Q: What surface of the target does this binder cover?

A: The binder, a nanobody, lies across a patch of helices and loops on an XRE family transcriptional regulator from Enterobacteriaceae. Every structure and effect described here is computed, not measured.

Q: Here is the target: MNQARLVQARERLTDEGWLTTHEIAMLGGYSTKNVSAQPTRWKAAGKIFSVIKHGVGNVYPRYGLDENYRPLPVMKAILDTFAEHKTAWGLAEWFATSNGLLAGKTPAEMVSTYPANVLQAAEYEVRRLQDGAE

And the starting nanobody, numbered sequentially rather than by an antibody scheme: EVQLVESGGGLVQAGGSLGLSCSASGLTSSIKASGWYRQAPGKQREFVARIKKDGKIAYADTVKGRFTISRDNAKNTVYLQMNSLKPEDTAVYYCSSLKSYATQYWGQGTLVTVSS

Structure prediction before any mutation:
């Protein structure tokens, strides 16, 4: 994949449903005094992930946040499972890709309703990556 | 296919009242939450009010006591009654329906202008 196609793919992955720290605070109704610290702290604690969107900076996936714009509990377990096996963009791609263990649905669309199944899909993916490292 | 359409926006004097409505079409399954958000010129979209499937309601501190969110499930309509309006309430008001954490629908917005 050349550079131009990579940039286009990443733009498509993040064209909707990805939020800056400020947007999360405003949409969640948090106090603005500590706005930029909260998602950064959640990320440092492994509770959510972000990607660097060109021209914007850190953006966080809406599907990783609940109705109050706080991290889903299962996200930490999923991110711990992936650990160092995927980059941030690798995670974004995995969540956006049709998954056979999820009946062809994506992890993004399933994580809120079937968190345990998405965690199992993450565990399977890590096993595939470890076995394929031979 | 889900479509959300806001109505009821307009120009109103400070201290006045205005009622917004949001009609949903294509929304056939249960949703997790419905809400109202607003965006003033040059600012980010911000939370105003939310009503969850279980009926629990939350308001932004800046509107608490002045605004009331309600829902009519038979009409697939969400309302925002705005009283004691201030110029600071001037914004485009958007409704939203959260079907899942990956699927959040937005309306096109309705402009509310509060003159002093």
């Amino acid at each position: 994949m050349n550079q131009a196609r990579l940039v286009q793919a990443r733009e498509r992955l993040t064209d909707e449903g990805w939020l800056t720290t400020h947007e999360i605070a405003m949409l969640g109704g948090y106090s603005t005094k500590n706005v930029s610290a909260q998602p950064t702290r959640w990320k440092a604690a492994g509770k959510i992930f972000s990607v660097i969107k060109h021209g914007v900076g850190n953006v966080y996936p809406r599907y990783g946040l609940d109705e109050n714009y706080r991290p889903l509990p299962v996200m930490k377990a999923i991110l711990d499972t992936f650990a160092e096996h995927k980059t941030a963009w690798g995670l974004a791609e995995w969540f956006a890709t049709s998954n056979g263990l999820l009946a062809g649905k994506t992890p993004a669309e399933m994580v809120s309703t079937y968190p345990a199944n998405v965690l199992q899909a993450a565990e399977y993916e890590v096993r595939r990556l470890q076995d394929g490292a031979e | 296919e889900v479509q959300l359409v806001e109505s009821g926006g307009g120009l109103v004097q400070a201290g006045g009242s205005l009622g917004l409505s949001c009609s949903a079409s294509g929304l056939t399954s249960s949703i997790k939450a419905s809400g109202w958000y607003r965006q003033a010129p040059g600012k980010q979209r911000e939370f105003v009010a939310r009503i969850k499937k279980d009926g629990k309601i939350a308001y932004a501190d800046t509107v608490k006591g002045r605004f009331t969110i309600s829902r009519d499930n038979a009409k697939n309509t969400v309302y925002l009654q705005m009283n004691s309006l201030k110029p600071e309430d001037t914004a485009v008001y958007y409704c939203s329906s959260l079907k899942s954490y990956a699927t959040q629908y937005w309306g096109q917005g309705t402009l509310v202008t509060v003159s002093s």

Would K32R+Y101L bind better or worse? In CDR1, K32 grazes target S112. In CDR3, Y101 hydrogen-bonds to target Y63 and E67 and also rests against L65, D66, L72 and S112.

A: It is predicted to bind worse, and no reliable pose emerges. Neither mutation can be blamed alone. The start remains the incumbent, the best design so far, on which each variant is built.

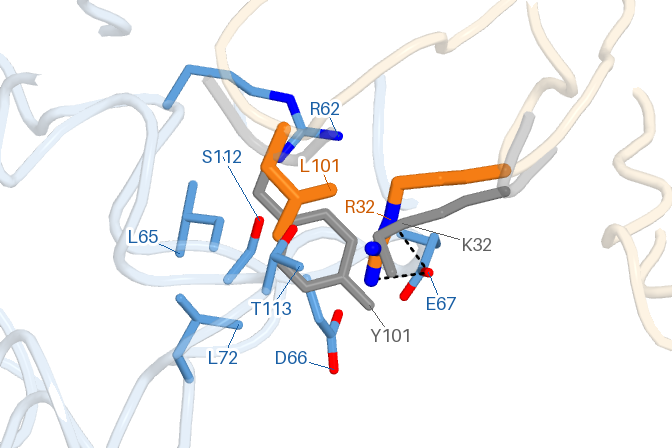
K32R+Y101L near target R62, E67 and S112, with old side chains gray, new ones orange and target residues blue. Here and below, any dashes link polar atoms that lie close in one sampled model; the text follows the consensus of the predictions, so the two can differ.

Q: Should I prioritize Y101R, replacing that same tyrosine alone?

A: There is no particular reason to; predicted binding is about the same. The arginine only brushes target R62 and Y63. Framework contacts rearrange, with binder Y37 engaging target M26 and L27, which may compensate.

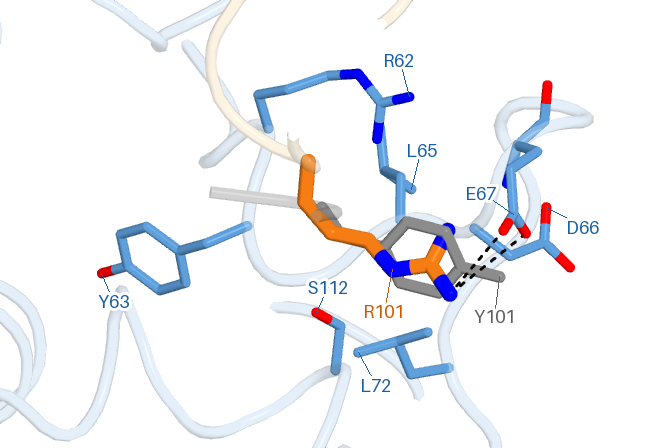
Y101R beside target R62, Y63 and E67.

Q: A102 sits against target E109. After Y101W+A102Y, does the nanobody bind more or less avidly?

A: Apparently neither, as modelled. W101 makes only light contact, while Y102 leans on target R62 and Y63, and binder Y37 again engages target M26 and L27. Gains and losses may cancel.

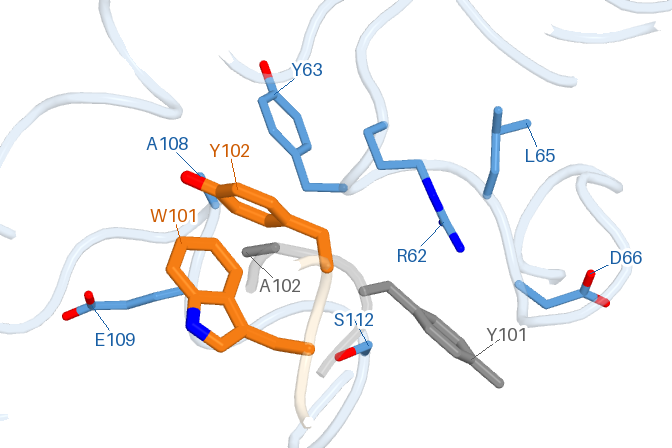
Y101W+A102Y beside target R62, Y63 and E109.

Q: In CDR2, R50 hydrogen-bonds to target N68 and the backbones of L27 and E67. Binder S100 skims target S112. Would R50H+S100L be better or worse?

A: Far worse in the prediction, with no dependable pose. Losing the arginine's hydrogen bonds is a plausible cause, though this pair cannot isolate it.

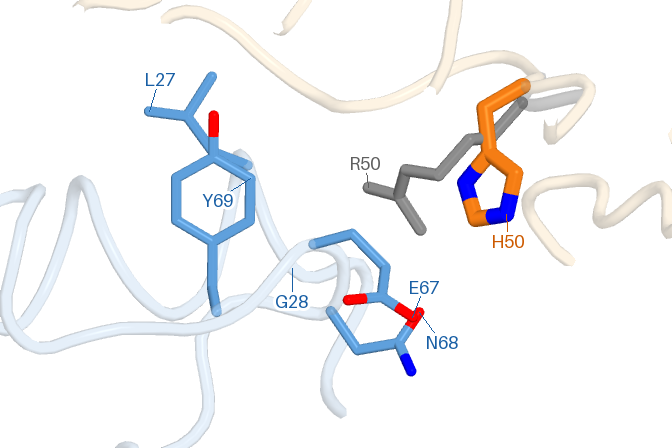
R50H, overlaid on the earlier pose, near target L27, E67 and N68.

Q: Q104 hydrogen-bonds to target R62 and Y69. Is Q104G worth prioritizing?

A: No; predicted binding falls sharply, and the binder cannot be placed with confidence. Glycine has no side chain to reach those residues and may also loosen CDR3.

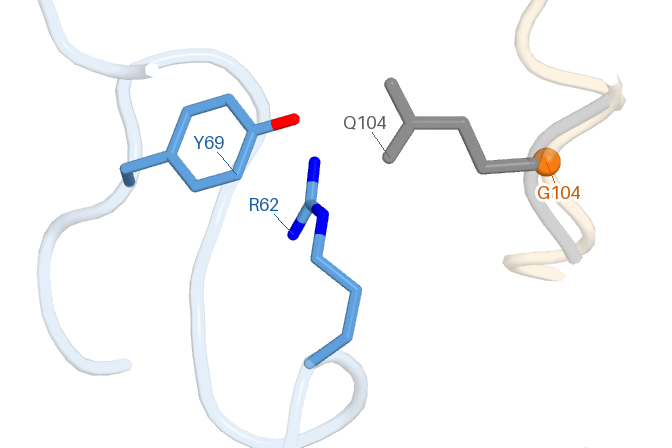
Q104G, overlaid on the earlier pose, near target R62 and Y69.

Q: Does R50H alone, at that hydrogen-bonding arginine, bind more or less avidly?

A: Much less avidly, the prediction suggests, with no settled pose. This mutation is damaging without S100L. Histidine is shorter and mostly uncharged, so it probably cannot bridge target L27, E67 and N68.

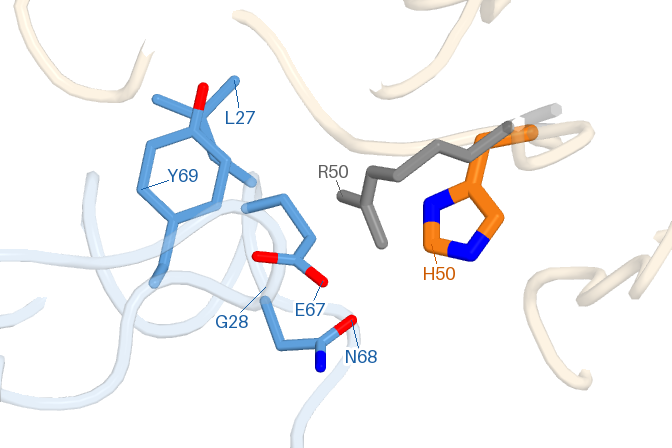
R50H beside target L27, E67 and N68.

Q: A102G+Q104D alters the residues touching target E109, R62 and Y69. Better or worse than the incumbent?

A: Worse, as computed, and the pose is uncertain. Aspartate may be too short for glutamine's hydrogen bonds, or glycine may make the loop too flexible.

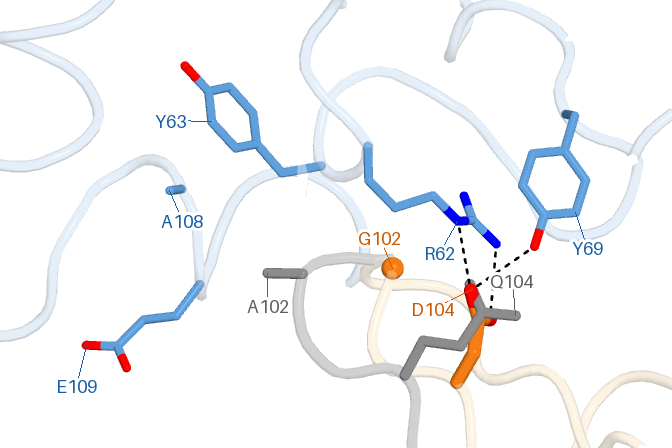
A102G+Q104D near target R62, Y69 and E109.

Q: Should I prioritize S100T, at the serine that skims target S112?

A: Yes; predicted binding rises, and this becomes the incumbent. T100 lightly touches target E109 and S112, and binder K32 now rests on that serine. Branched threonine may steady the loop.

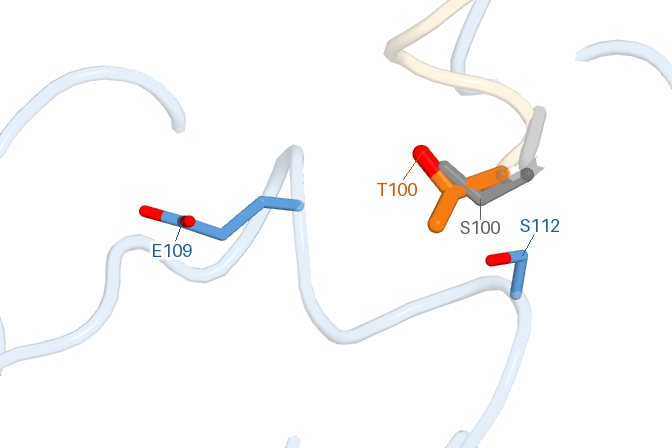
S100T beside target E109 and S112.

Q: Now L98 lies against target E67, while T100 and A102 both graze target E109. Is L98I+T100I+A102P more or less avid?

A: It is expected to be far less avid, and has no trustworthy pose. Two isoleucines and a rigid proline could distort CDR3, but their effects cannot be separated.

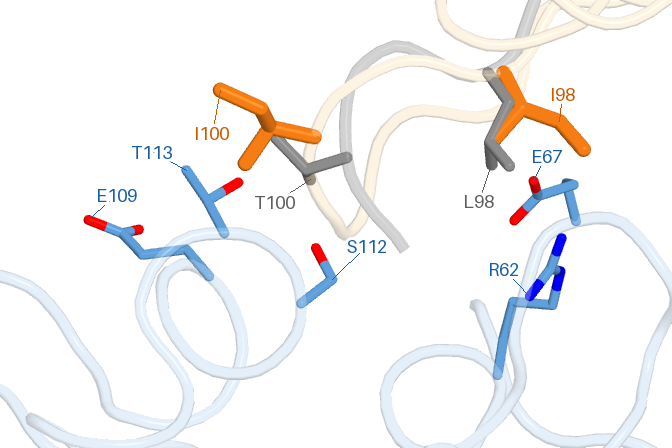
L98I and T100I near target R62, E67 and E109.

Q: A102 brushes target Y63, A108 and E109, and Q104 still bonds to target R62 and Y69. How would A102H+Q104I compare?

A: It is predicted to bind far worse, with no clear placement. Isoleucine cannot make glutamine's side-chain hydrogen bonds, but the histidine may contribute too.

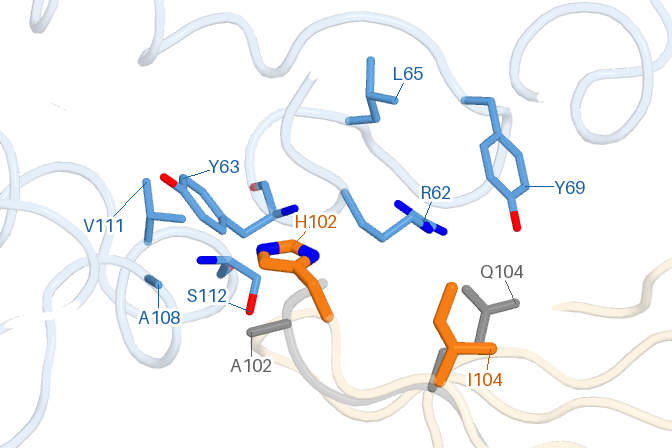
A102H+Q104I, overlaid on the earlier pose, near target R62, Y63 and Y69.

Q: Does A102H alone, at that lightly touching alanine, deserve priority?

A: No; computed binding falls. H102 presses against target Y63, A108 and E109, while binder K32 loses its contact with target S112. That loss may matter, but the contacts do not clearly explain the result.

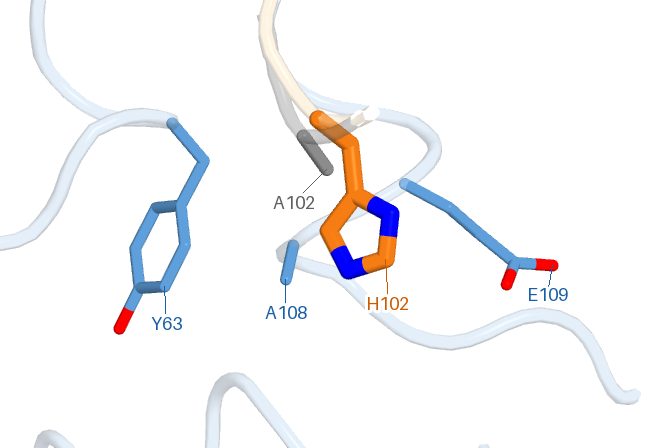
A102H beside target Y63, A108 and E109.

Q: A33 grazes target E67, to which R50 and Y101 both hydrogen-bond. Does A33S+R50K+Y101N bind more or less avidly?

A: Far less avidly, as modelled, without a reliable pose. Lysine keeps the charge but lacks arginine's spread of hydrogen-bond donors. That would fit the R50H result, although the other mutations could share the blame.

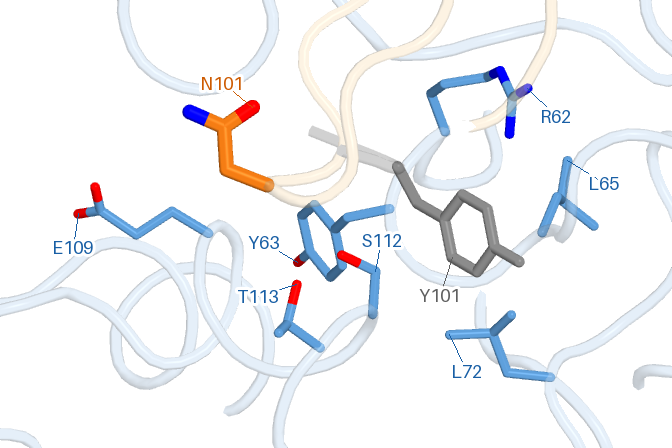
Y101N, overlaid on the earlier pose, near target Y63, L65 and S112.

Q: K32 rests on target S112, and K52 forms a salt bridge with target E67. Would K32I+K52T be better or worse?

A: Far worse by prediction, and its pose is unresolved. Removing two positive charges near an acidic loop probably weakens the attraction.

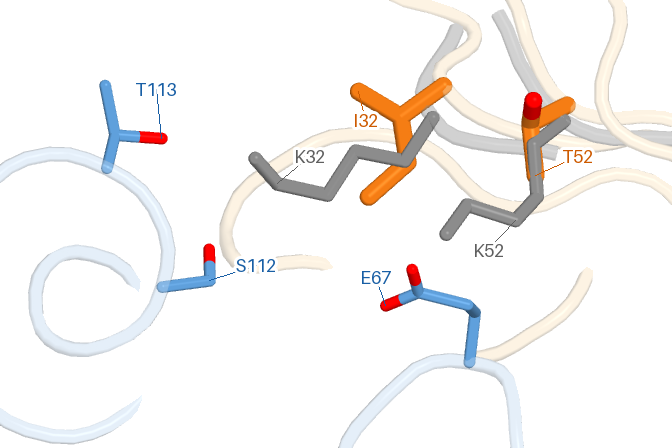
K32I+K52T, overlaid on the earlier pose, near target E67 and S112.

Q: Should I prioritize K32R+A58N+Q104I? K32 contacts target S112, A58 has no steady partner, and Q104 bonds to target R62 and Y69.

A: Yes; predicted binding improves, making this the incumbent. R32 just reaches target E67, N58 brushes target N68, and I104 nestles against target L27 and Y69. Binder Y37 engages target M26 and L27 as binder R45, E46 and F47 give up contacts there. Hydrophobic packing may replace the glutamine's bonds. K32R and Q104I each appear in an earlier losing variant, so context seems to matter.

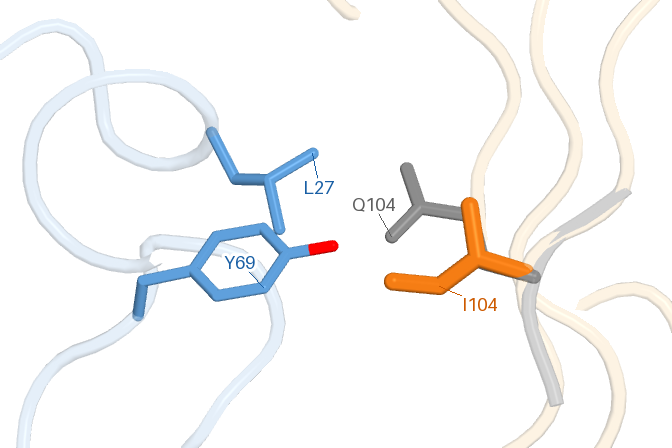
Q104I near target L27 and Y69, with the old binder overlaid on the new pose.

Q: With R32 only just reaching target E67, is R32Q more or less avid?

A: Much less avid in the prediction, with no dependable pose. The light contact understates this residue's role, probably because its positive charge attracts the glutamate from a distance.

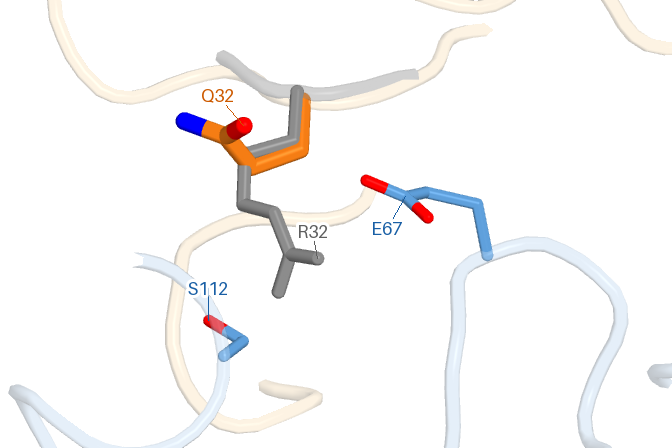
R32Q, overlaid on the earlier pose, near target E67 and S112.

Q: A33 now lies against target E67, and L98 against target R62 and E67. Would A33L+L98Y bind better or worse?

A: Worse, as computed. L33 finds no steady partner, Y98 keeps only target R62, and binder I104 loses target Y69, although binder K53 gains a backbone hydrogen bond to target E67. The larger side chains may crowd the fit around that glutamate.

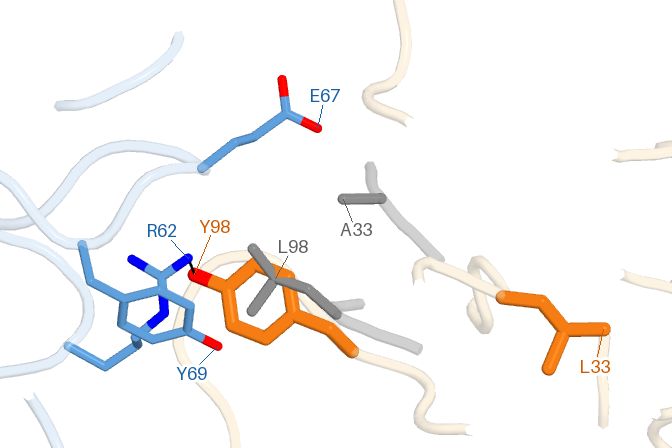
A33L+L98Y near target R62, E67 and Y69.

Q: R32 and N58 lightly touch target E67 and N68, respectively. Is R32K+N58A a priority?

A: No; predicted binding drops steeply. The pose shifts, and neither restored residue holds a steady contact. I104 apparently needs R32, N58 or both, and keeping a positive charge at position 32 is not enough.

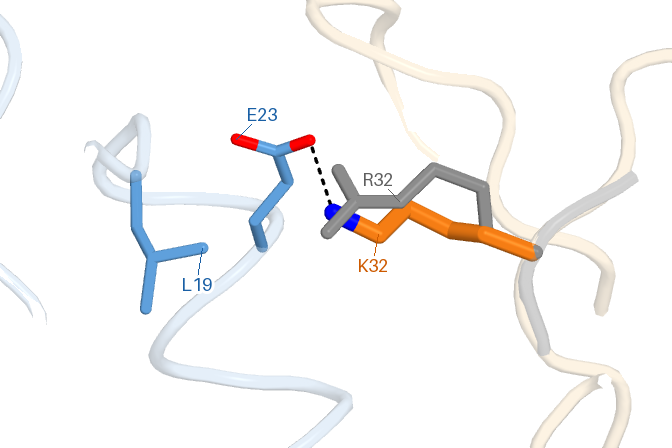
R32K near target L19 and E23, with the old binder overlaid on the new pose.

Q: Neither S34 nor T100 steadily touches the target in the incumbent. After S34T+T100S, is binding more or less avid?

A: More avid, the prediction suggests, so this becomes the incumbent. Neither new residue makes a steady contact, but binder W106 gains target M26 while binder I104 loses target L27. The effect is probably indirect, and neither mutation can take the credit alone.

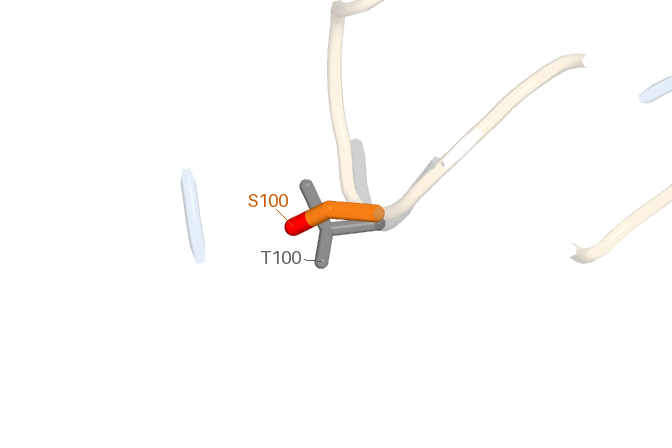
T100S, with no target residue close enough to draw.

Q: Which design is best overall?

A: The one carrying K32R+S34T+A58N+Q104I, with position 100 back to serine. It is predicted to bind far better than the start, with a confidently modelled interface. Its sequence is: EVQLVESGGGLVQAGGSLGLSCSASGLTSSIRATGWYRQAPGKQREFVARIKKDGKINYADTVKGRFTISRDNAKNTVYLQMNSLKPEDTAVYYCSSLKSYATIYWGQGTLVTVSS

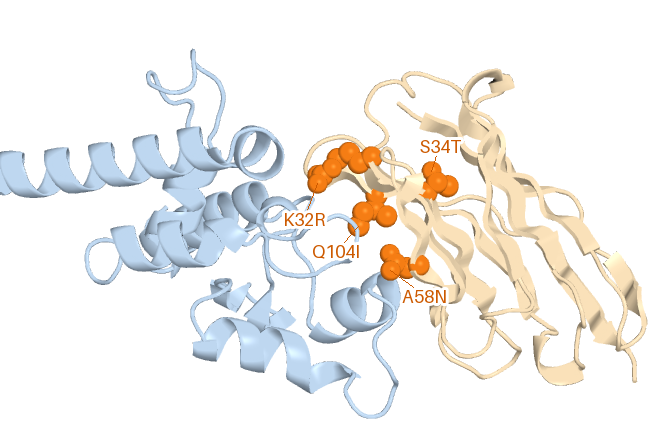
The final complex, with the target pale blue, the binder pale orange and side chains that differ from the start as orange spheres.

Q: What does this target want from a binder?

A: The predictions favor positive side chains around target E67. In the final design, R32 forms a salt bridge with it despite nearby target R62, and K52 lies against it. R50 hydrogen-bonds to target N68 and the backbones of L27 and E67. Compact A33 and aliphatic L98 complete the fit around the glutamate.

They also favor hydrophobic cover: Y37 and W106 over target M26 and L27, and I104 against target Y69, when accompanied by R32 and N58. Position 101 is more tolerant than its starting contacts suggest, accepting arginine with little change.

The predictions argue against histidine at 50 or 102, glutamine at 32, glycine at 104, enlarging 33 and 98 together, and stripping the charges from both 32 and 52.